# Substitutions in a minibinder against an Hpt domain-containing protein

The target is an Hpt domain-containing protein from Alphaproteobacteria.

Target sequence: MSISPRALERMKELIGGDETVLAEILQSFIDEAEPLAEAVLAAARDGRLDLLGRAAHTIKSSARDFGDAEFAELCAAIEFGSKHGALVDAMESSQLIARGCLTLKEELAAYIGRELNGETT

Starting binder sequence: DEREEEEEEVEELIEELEDLIEIAEEALEEIDEEEDEDDEESREKKEEIAIFLSVFKYLKRLIRRSGNVRRYRRAVKLLKRRFKRLIRRYRR

The predicted pose of the binder on its target:
Amino acid sequence: MSISPRALERMKELIGGDETVLAEILQSFIDEAEPLAEAVLAAARDGRLDLLGRAAHTIKSSARDFGDAEFAELCAAIEFGSKHGALVDAMESSQLIARGCLTLKEELAAYIGRELNGETT
Amino acid sequence: DEREEEEEEVEELIEELEDLIEIAEEALEEIDEEEDEDDEESREKKEEIAIFLSVFKYLKRLIRRSGNVRRYRRAVKLLKRRFKRLIRRYRR
Repeated sequence: MSISPRALERMKELIGGDETVLAEILQSFIDEAEPLAEAVLAAARDGRLDLLGRAAHTIKSSARDFGDAEFAELCAAIEFGSKHGALVDAMESSQLIARGCLTLKEELAAYIGRELNGETT
Repeated sequence: DEREEEEEEVEELIEELEDLIEIAEEALEEIDEEEDEDDEESREKKEEIAIFLSVFKYLKRLIRRSGNVRRYRRAVKLLKRRFKRLIRRYRR
């Protein structure tokens, strides 16, 4: 599971090659990643499957945006299970999503430093 | 005065993005209502529209936070032109 540089390059192209705006878009998710991960864990601890499903939906969308198709599918499965009462272990599911969300954060931060701030070229 | 003009420009740009978001969401819903196909073509259409939808939402959030129209106006203009071309192609 990992972000796709191709997906991020497509996003950059759509905004006219503006690396500053791209970095701001990615930073917007980075800033929200830890609150989202905590919200997922709290939802499971509180038995709030409705909140878990909404958080999974949000994280799924971000994972798709940044080209992490496998993480997006995991989020989609957990969202579906939350909505339909088909989730076997809500705490385990929340831990998978929270960890994946923080991994996504770290990968995006590395991408910004490596590709958008000119450190690698 | 100039401050009120800048706030008006921010609101106009946000309204434009909201209109684009609505069009993108309707287009995705239409694809989901088409024949019962999980084929590669339908998936590719949804993926293309979804990327535009996401970027519209990100830019709306960034503009609201900063209140800065100049920074994002060119990006919105390019996105709008490209999105309208995409939608015309899909509506044939």

Every structure and binding outcome here is computed rather than measured.

1. Y72N replaces a binder loop tyrosine that rests against target V21 and hydrogen-bonds to target E24. The substitution is predicted to be strongly affinity-reducing. No reliable binding pose emerges, which suggests that asparagine cannot stand in for the ring and its hydroxyl. The starting sequence remains the working design.

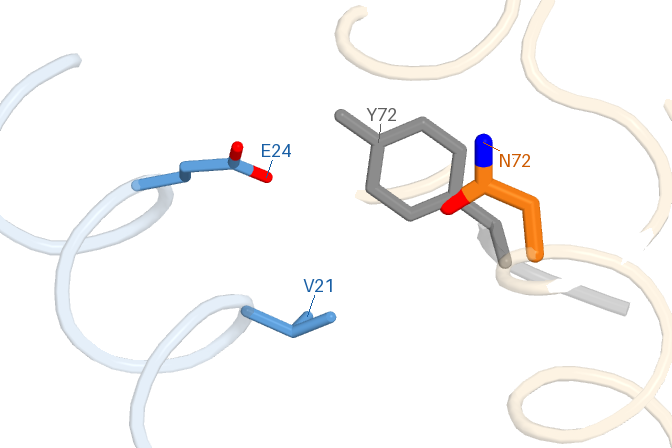
Y72N is laid onto the earlier pose, with the old side chain gray, the new one orange, and target V21 and E24 blue. Each close-up shows one of several predicted models, with close polar atoms joined by dashes; the discussion ignores those that don't recur across predictions.

2. R82Y, in binder helix 3, replaces an arginine hydrogen-bonded to the backbone of target E13 and L14. According to the prediction, this variant binds far worse than the working design. Tyrosine lies against target L14 without those bonds. Arginine's flexible reach probably suits the backbone carbonyls better.

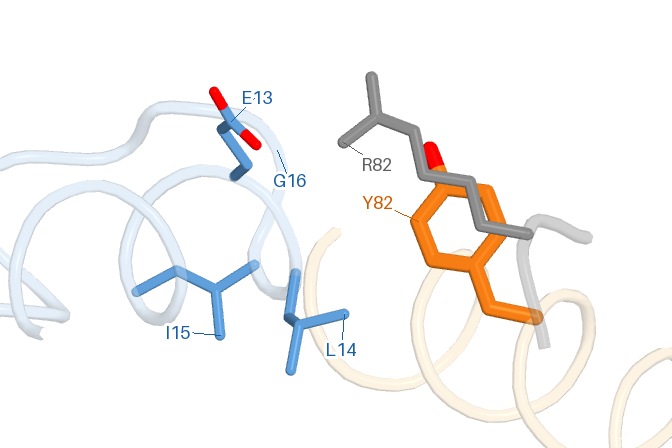
R82Y is shown with target E13, L14, I15 and G16.

3. Y58A, in binder helix 2, removes a ring that contacts target I25 and D65 and hydrogen-bonds to the latter. The computed change in binding is a decrease. Alanine retains only target I25, which binder L59 now also touches. A methyl group likely covers too little of this surface.

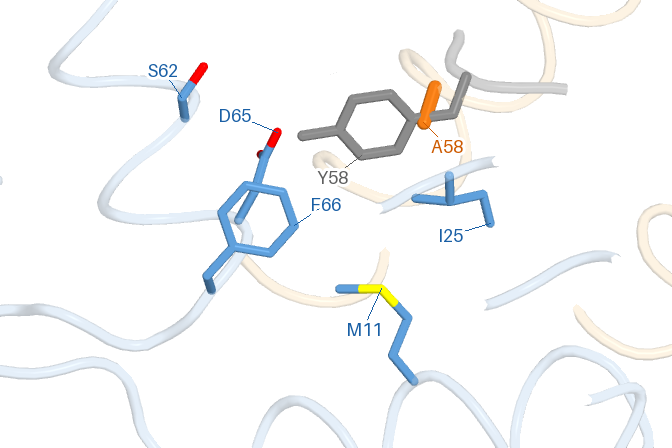
Y58A is shown with target M11, I25, S62, D65 and F66.

4. L62F/R65K changes a helix 2 leucine lying against target E24 and I25, and an arginine salt-bridged to target E32. Once both are introduced, the modelled interaction strengthens. Binder F62 keeps leucine's contacts and adds target S28, while K65 finds no lasting partner. Binder Y58 trades target D65 for S28, and binder R82 gains contact with target L14. Broader coverage by phenylalanine may outweigh the lost salt bridge, but neither substitution is tested alone. This variant becomes the working design.

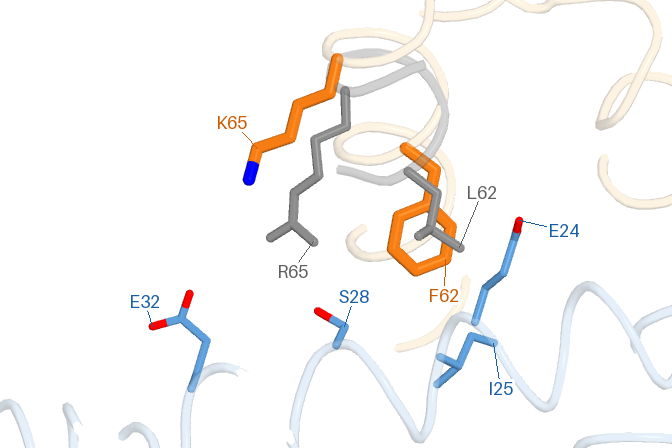
L62F/R65K is shown with target E24, I25, S28 and E32.

5. S54A/L59Y alters a helix 2 serine hydrogen-bonded to target D65 and a leucine that grazes target V21. The variant is predicted to perform far worse than the working design. Alanine touches target D65 without the bond, tyrosine meets target I15, and the binder shifts. New salt bridges form to target R10 and R64, but contacts with target S28 and a salt bridge to target E24 disappear. The missing hydroxyl, the added bulk or both could be responsible.

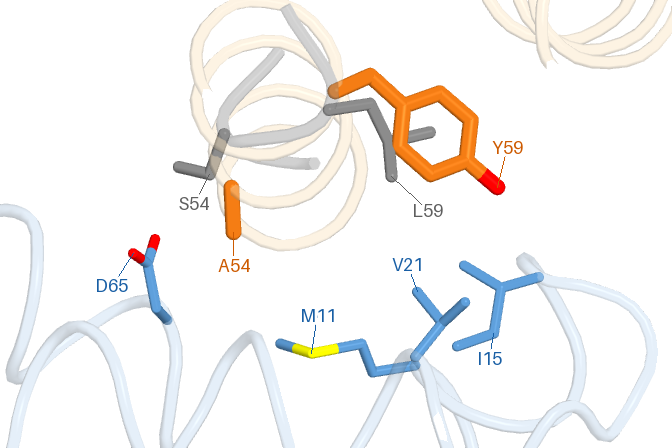
S54A/L59Y is shown with target M11, I15, V21 and D65.

6. L78S replaces a helix 3 leucine that only brushes target L14, I15 and G16. The prediction is that it may make the binder more potent than the working design. Serine hydrogen-bonds to the backbone of target L14 and G16 and sits against I15, while binder L79 gains a main-chain hydrogen bond with target L14. A small polar side chain plausibly allows a closer approach where the target helix ends and exposes its backbone. The working design now also carries L78S.

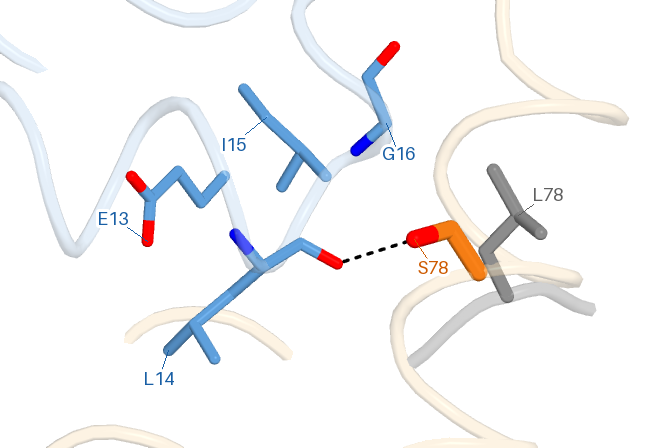
L78S is shown with target E13, L14, I15 and G16.

7. E6V/A50F changes a helix 1 glutamate with no lasting target contact and a helix 2 alanine that skims target D65. The pair is classed as strongly affinity-reducing in the prediction. Neither new side chain engages the target steadily. Binder Y58 loses target S28, and binder R71 gains target T20 and V21, but these contacts do not explain so large a drop.

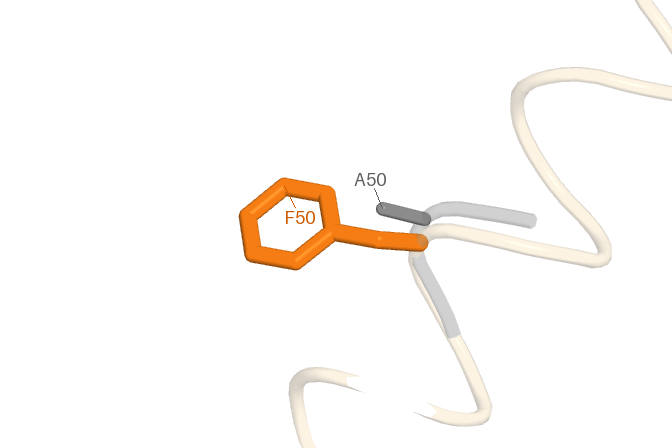
A50F is shown, with no target residue close enough to draw.

8. S54A/Y58N removes the binder hydroxyl bonded to target D65 and the ring now covering target I25 and S28. According to the prediction, the variant binds far worse than the working design. It cannot be placed with confidence. Weakening neighbouring helix 2 anchors probably removes too much support, though their shares cannot be separated here.

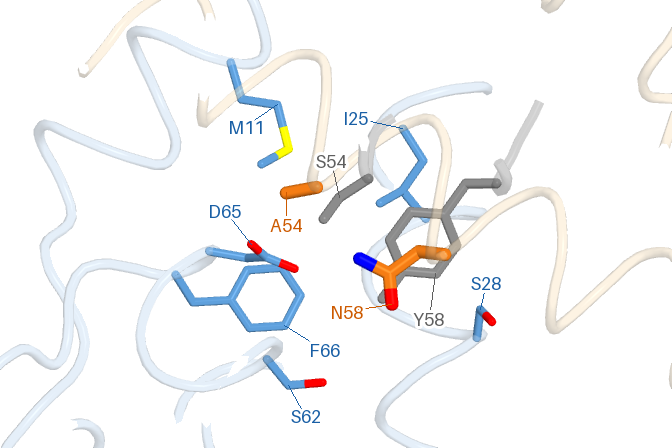
S54A/Y58N is shown with target residues including I25, S28 and D65.

9. L59F enlarges the helix 2 leucine that lightly touches target V21. Computed binding shows a large decrease. Phenylalanine settles against V21, and binder Y58 returns from target S28 to D65. Binder A75 loses target I15, and binder S78 loses its bond to target L14. As may also happen with tyrosine here, the ring seems to disturb the surrounding fit.

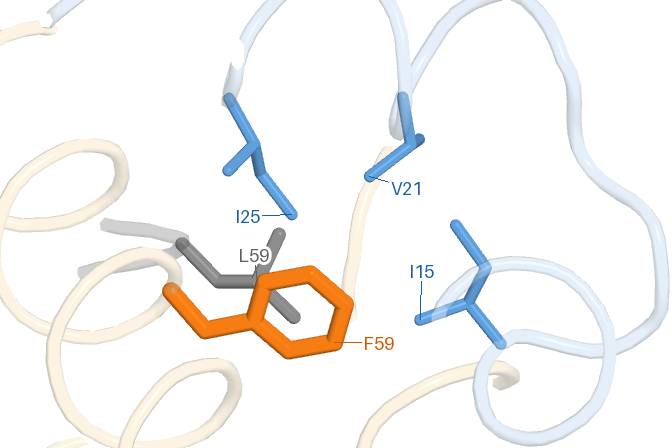
L59F is shown with target I15, V21 and I25.

10. Y72R replaces the loop tyrosine that now lies against target V21 and E24 and hydrogen-bonds to E24. With arginine in place, the modelled interaction weakens sharply. No dependable pose is found. Although arginine could pair with glutamate, charge apparently cannot make up for the shape of tyrosine.

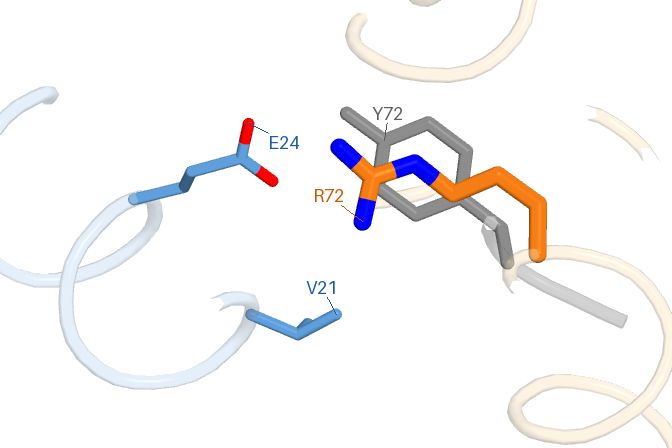
Y72R is laid onto the earlier pose beside target V21 and E24.

11. E48Y changes a helix 2 glutamate that scarcely reaches target R10. The variant is expected to perform about on par with the working design. Tyrosine rests against R10, as aromatic rings often do with arginine, but this contact seems to add little. The substitution is not carried forward.

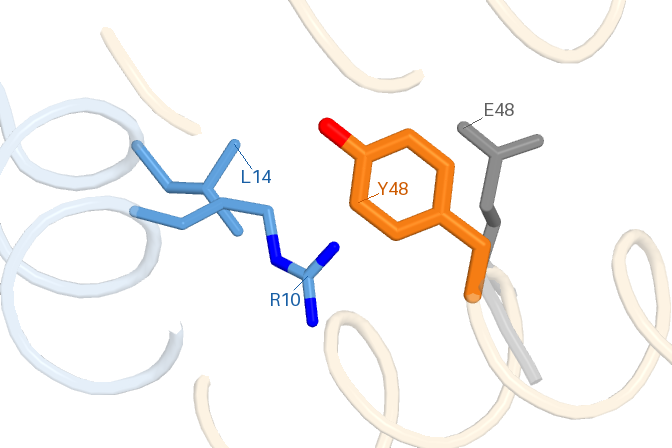
E48Y is shown with target R10 and L14.

12. V55W/L79Y replaces a helix 2 valine touching target M11 and the helix 3 leucine that meets target L14 through packing and a main-chain hydrogen bond. The pair may leave the binder far less potent, according to the prediction. No convincing pose results. Crowding by the larger rings is plausible, but this variant cannot assign it to either one.

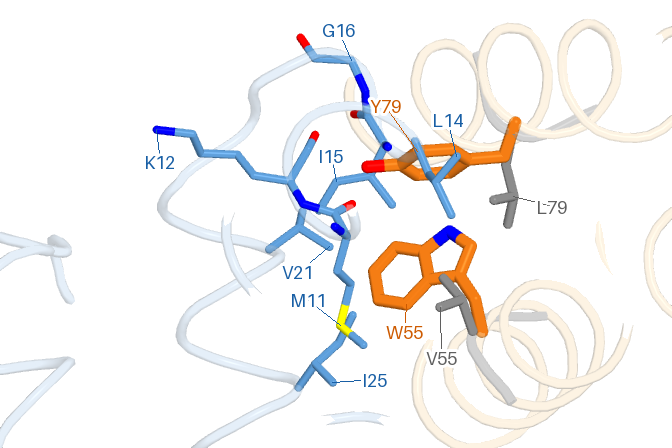
V55W/L79Y is laid onto the earlier pose near target residues including M11, L14 and I15.

13. V55I adds a single carbon to the binder valine against target M11. Its predicted classification is strongly affinity-reducing. The binder's placement becomes uncertain, so no contacts explain the loss. The site may be too snug for even a conservative enlargement.

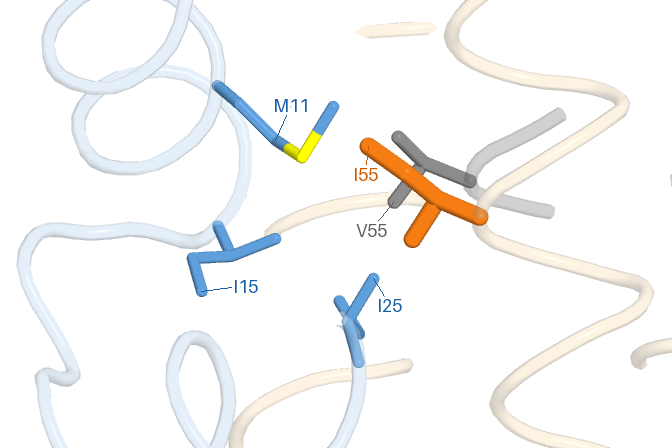
V55I is shown with target M11, I15 and I25.

14. R61E reverses the charge of a helix 2 residue hydrogen-bonded to target S28. The prediction has this variant binding much like the working design. Glutamate makes no persistent target contact, suggesting that the arginine's bond is dispensable. The working design keeps R61.

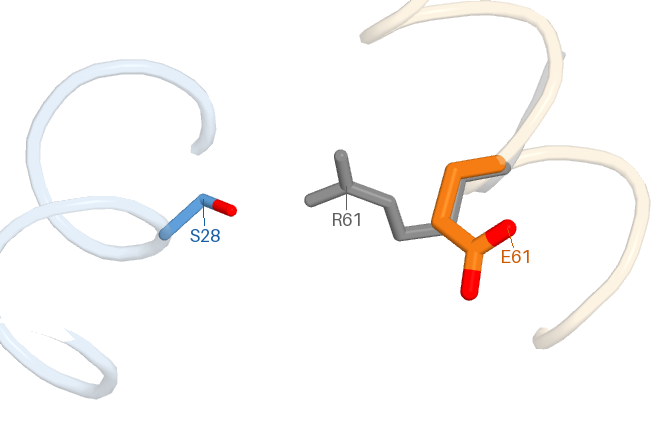
R61E is shown with target S28.

15. L79K puts a charge on the helix 3 position that nestles against target L14 and bonds to its backbone. The computed effect on binding is a large decrease. No trustworthy pose remains, perhaps because lysine is costly to bury beside the hydrophobic target L14 and I15.

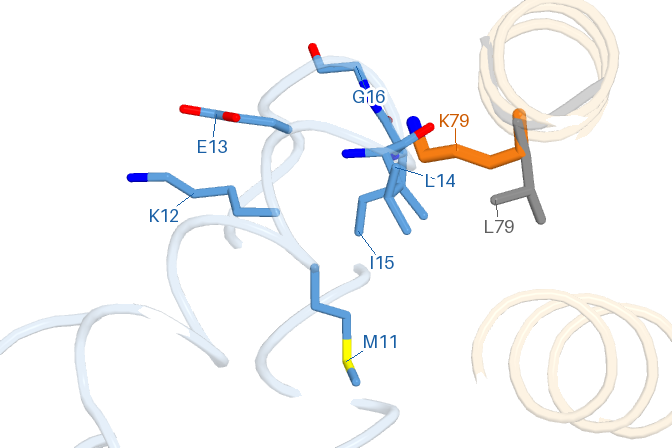
L79K is laid onto the earlier pose beside target M11 through G16.

16. V55Y places an aromatic ring where the binder valine contacts target M11. Once it is introduced, the predicted interaction weakens greatly. Tyrosine reaches target M11 and L14, while binder L79 gains target I15 but loses its main-chain bond to L14. As with the other enlargements at position 55, extra volume likely prevents close seating.

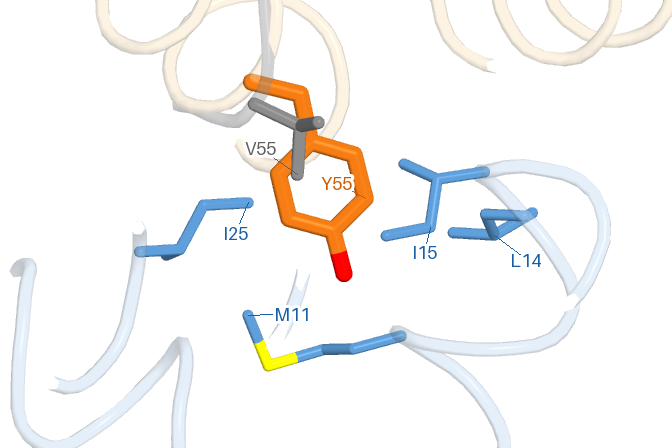
V55Y is shown with target M11, L14, I15 and I25.

17. L79F swaps the binder leucine against target L14 for an aromatic side chain. The variant is predicted to perform far worse than the working design. Phenylalanine touches target L14 and I15, but binder A75 and S78 both lose I15, and S78 no longer bonds to L14. Taken with the lysine and tyrosine variants, this suggests that leucine's size and shape matter alongside its hydrophobicity.

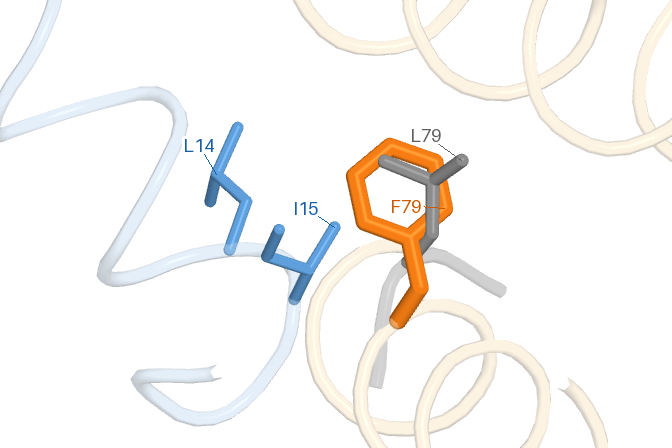
L79F is shown with target L14 and I15.

18. S54G removes the helix 2 side chain that hydrogen-bonds to target D65. It is expected to make the binder less potent than the working design. Glycine hardly reaches D65, and binder Y72 loses its packing against target E24, although some hydrophobic contacts appear elsewhere. The lost hydroxyl is a likely cause, consistent with both variants containing S54A, and glycine may also loosen the helix.

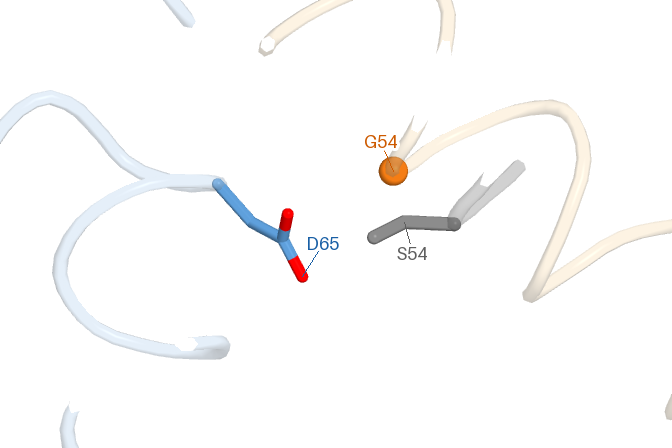
S54G is shown with target D65.

19. Y72I puts a branched aliphatic side chain in place of the loop tyrosine engaging target V21 and E24. The prediction classes it as strongly affinity-reducing. Isoleucine only grazes those residues, and binder R71 loses its salt bridge to target E24. Like asparagine and arginine, it lacks the combination of ring and hydroxyl that this site appears to prefer.

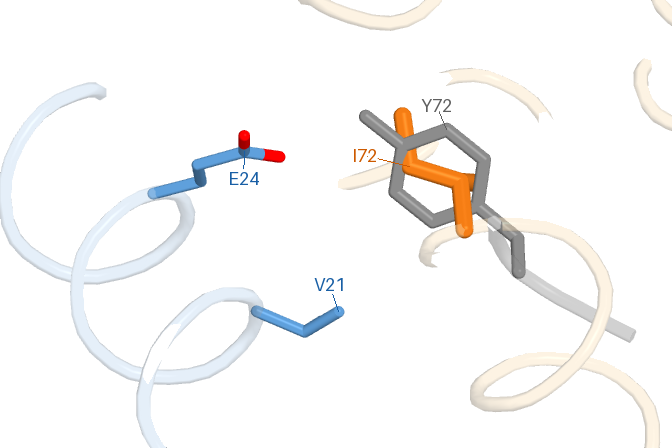
Y72I is shown with target V21 and E24.

The best design overall carries L62F/R65K/L78S and is predicted to bind far better than the start, with a confidently modelled interface.

Final binder sequence: DEREEEEEEVEELIEELEDLIEIAEEALEEIDEEEDEDDEESREKKEEIAIFLSVFKYLKRFIRKSGNVRRYRRAVKSLKRRFKRLIRRYRR

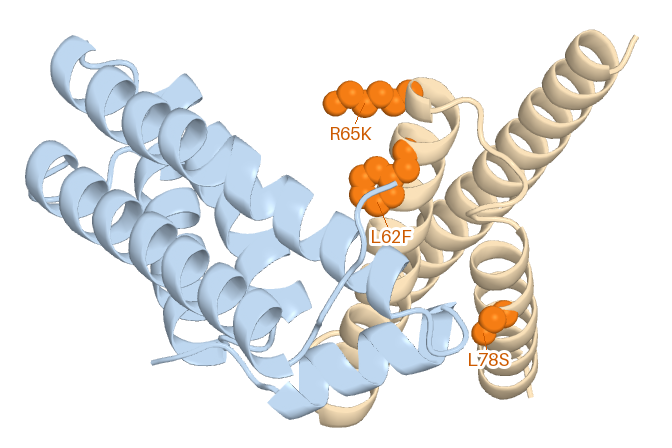
The final complex shows the target in pale blue and the binder in pale orange, with the L62F, R65K and L78S side chains as orange spheres.

For this target, the predictions favor a close fit to the backbone from E13 to G16. Binder helix 3 supplies it with a small hydroxyl at S78 and a long hydrogen-bond donor at R82, while A75 and L79 cover target I15 and L14. On binder helix 2, the preferences are serine at 54 for target D65, a compact valine at 55 for target M11, and aromatic rings at 58 and 62 over target I25 and S28, although F62 is assessed only together with K65. In the binder loop, tyrosine at 72 is favored against target V21 and E24, beside the salt bridge from binder R71.

Binder positions 48 and 61 tolerate the substitutions tried. The predictions argue against added bulk at 55, 59 or 79, lysine at 79, trimming S54 or Y58, and replacing Y72 or R82. They particularly discourage gaining side-chain contact at the expense of hydrogen bonds to the target backbone.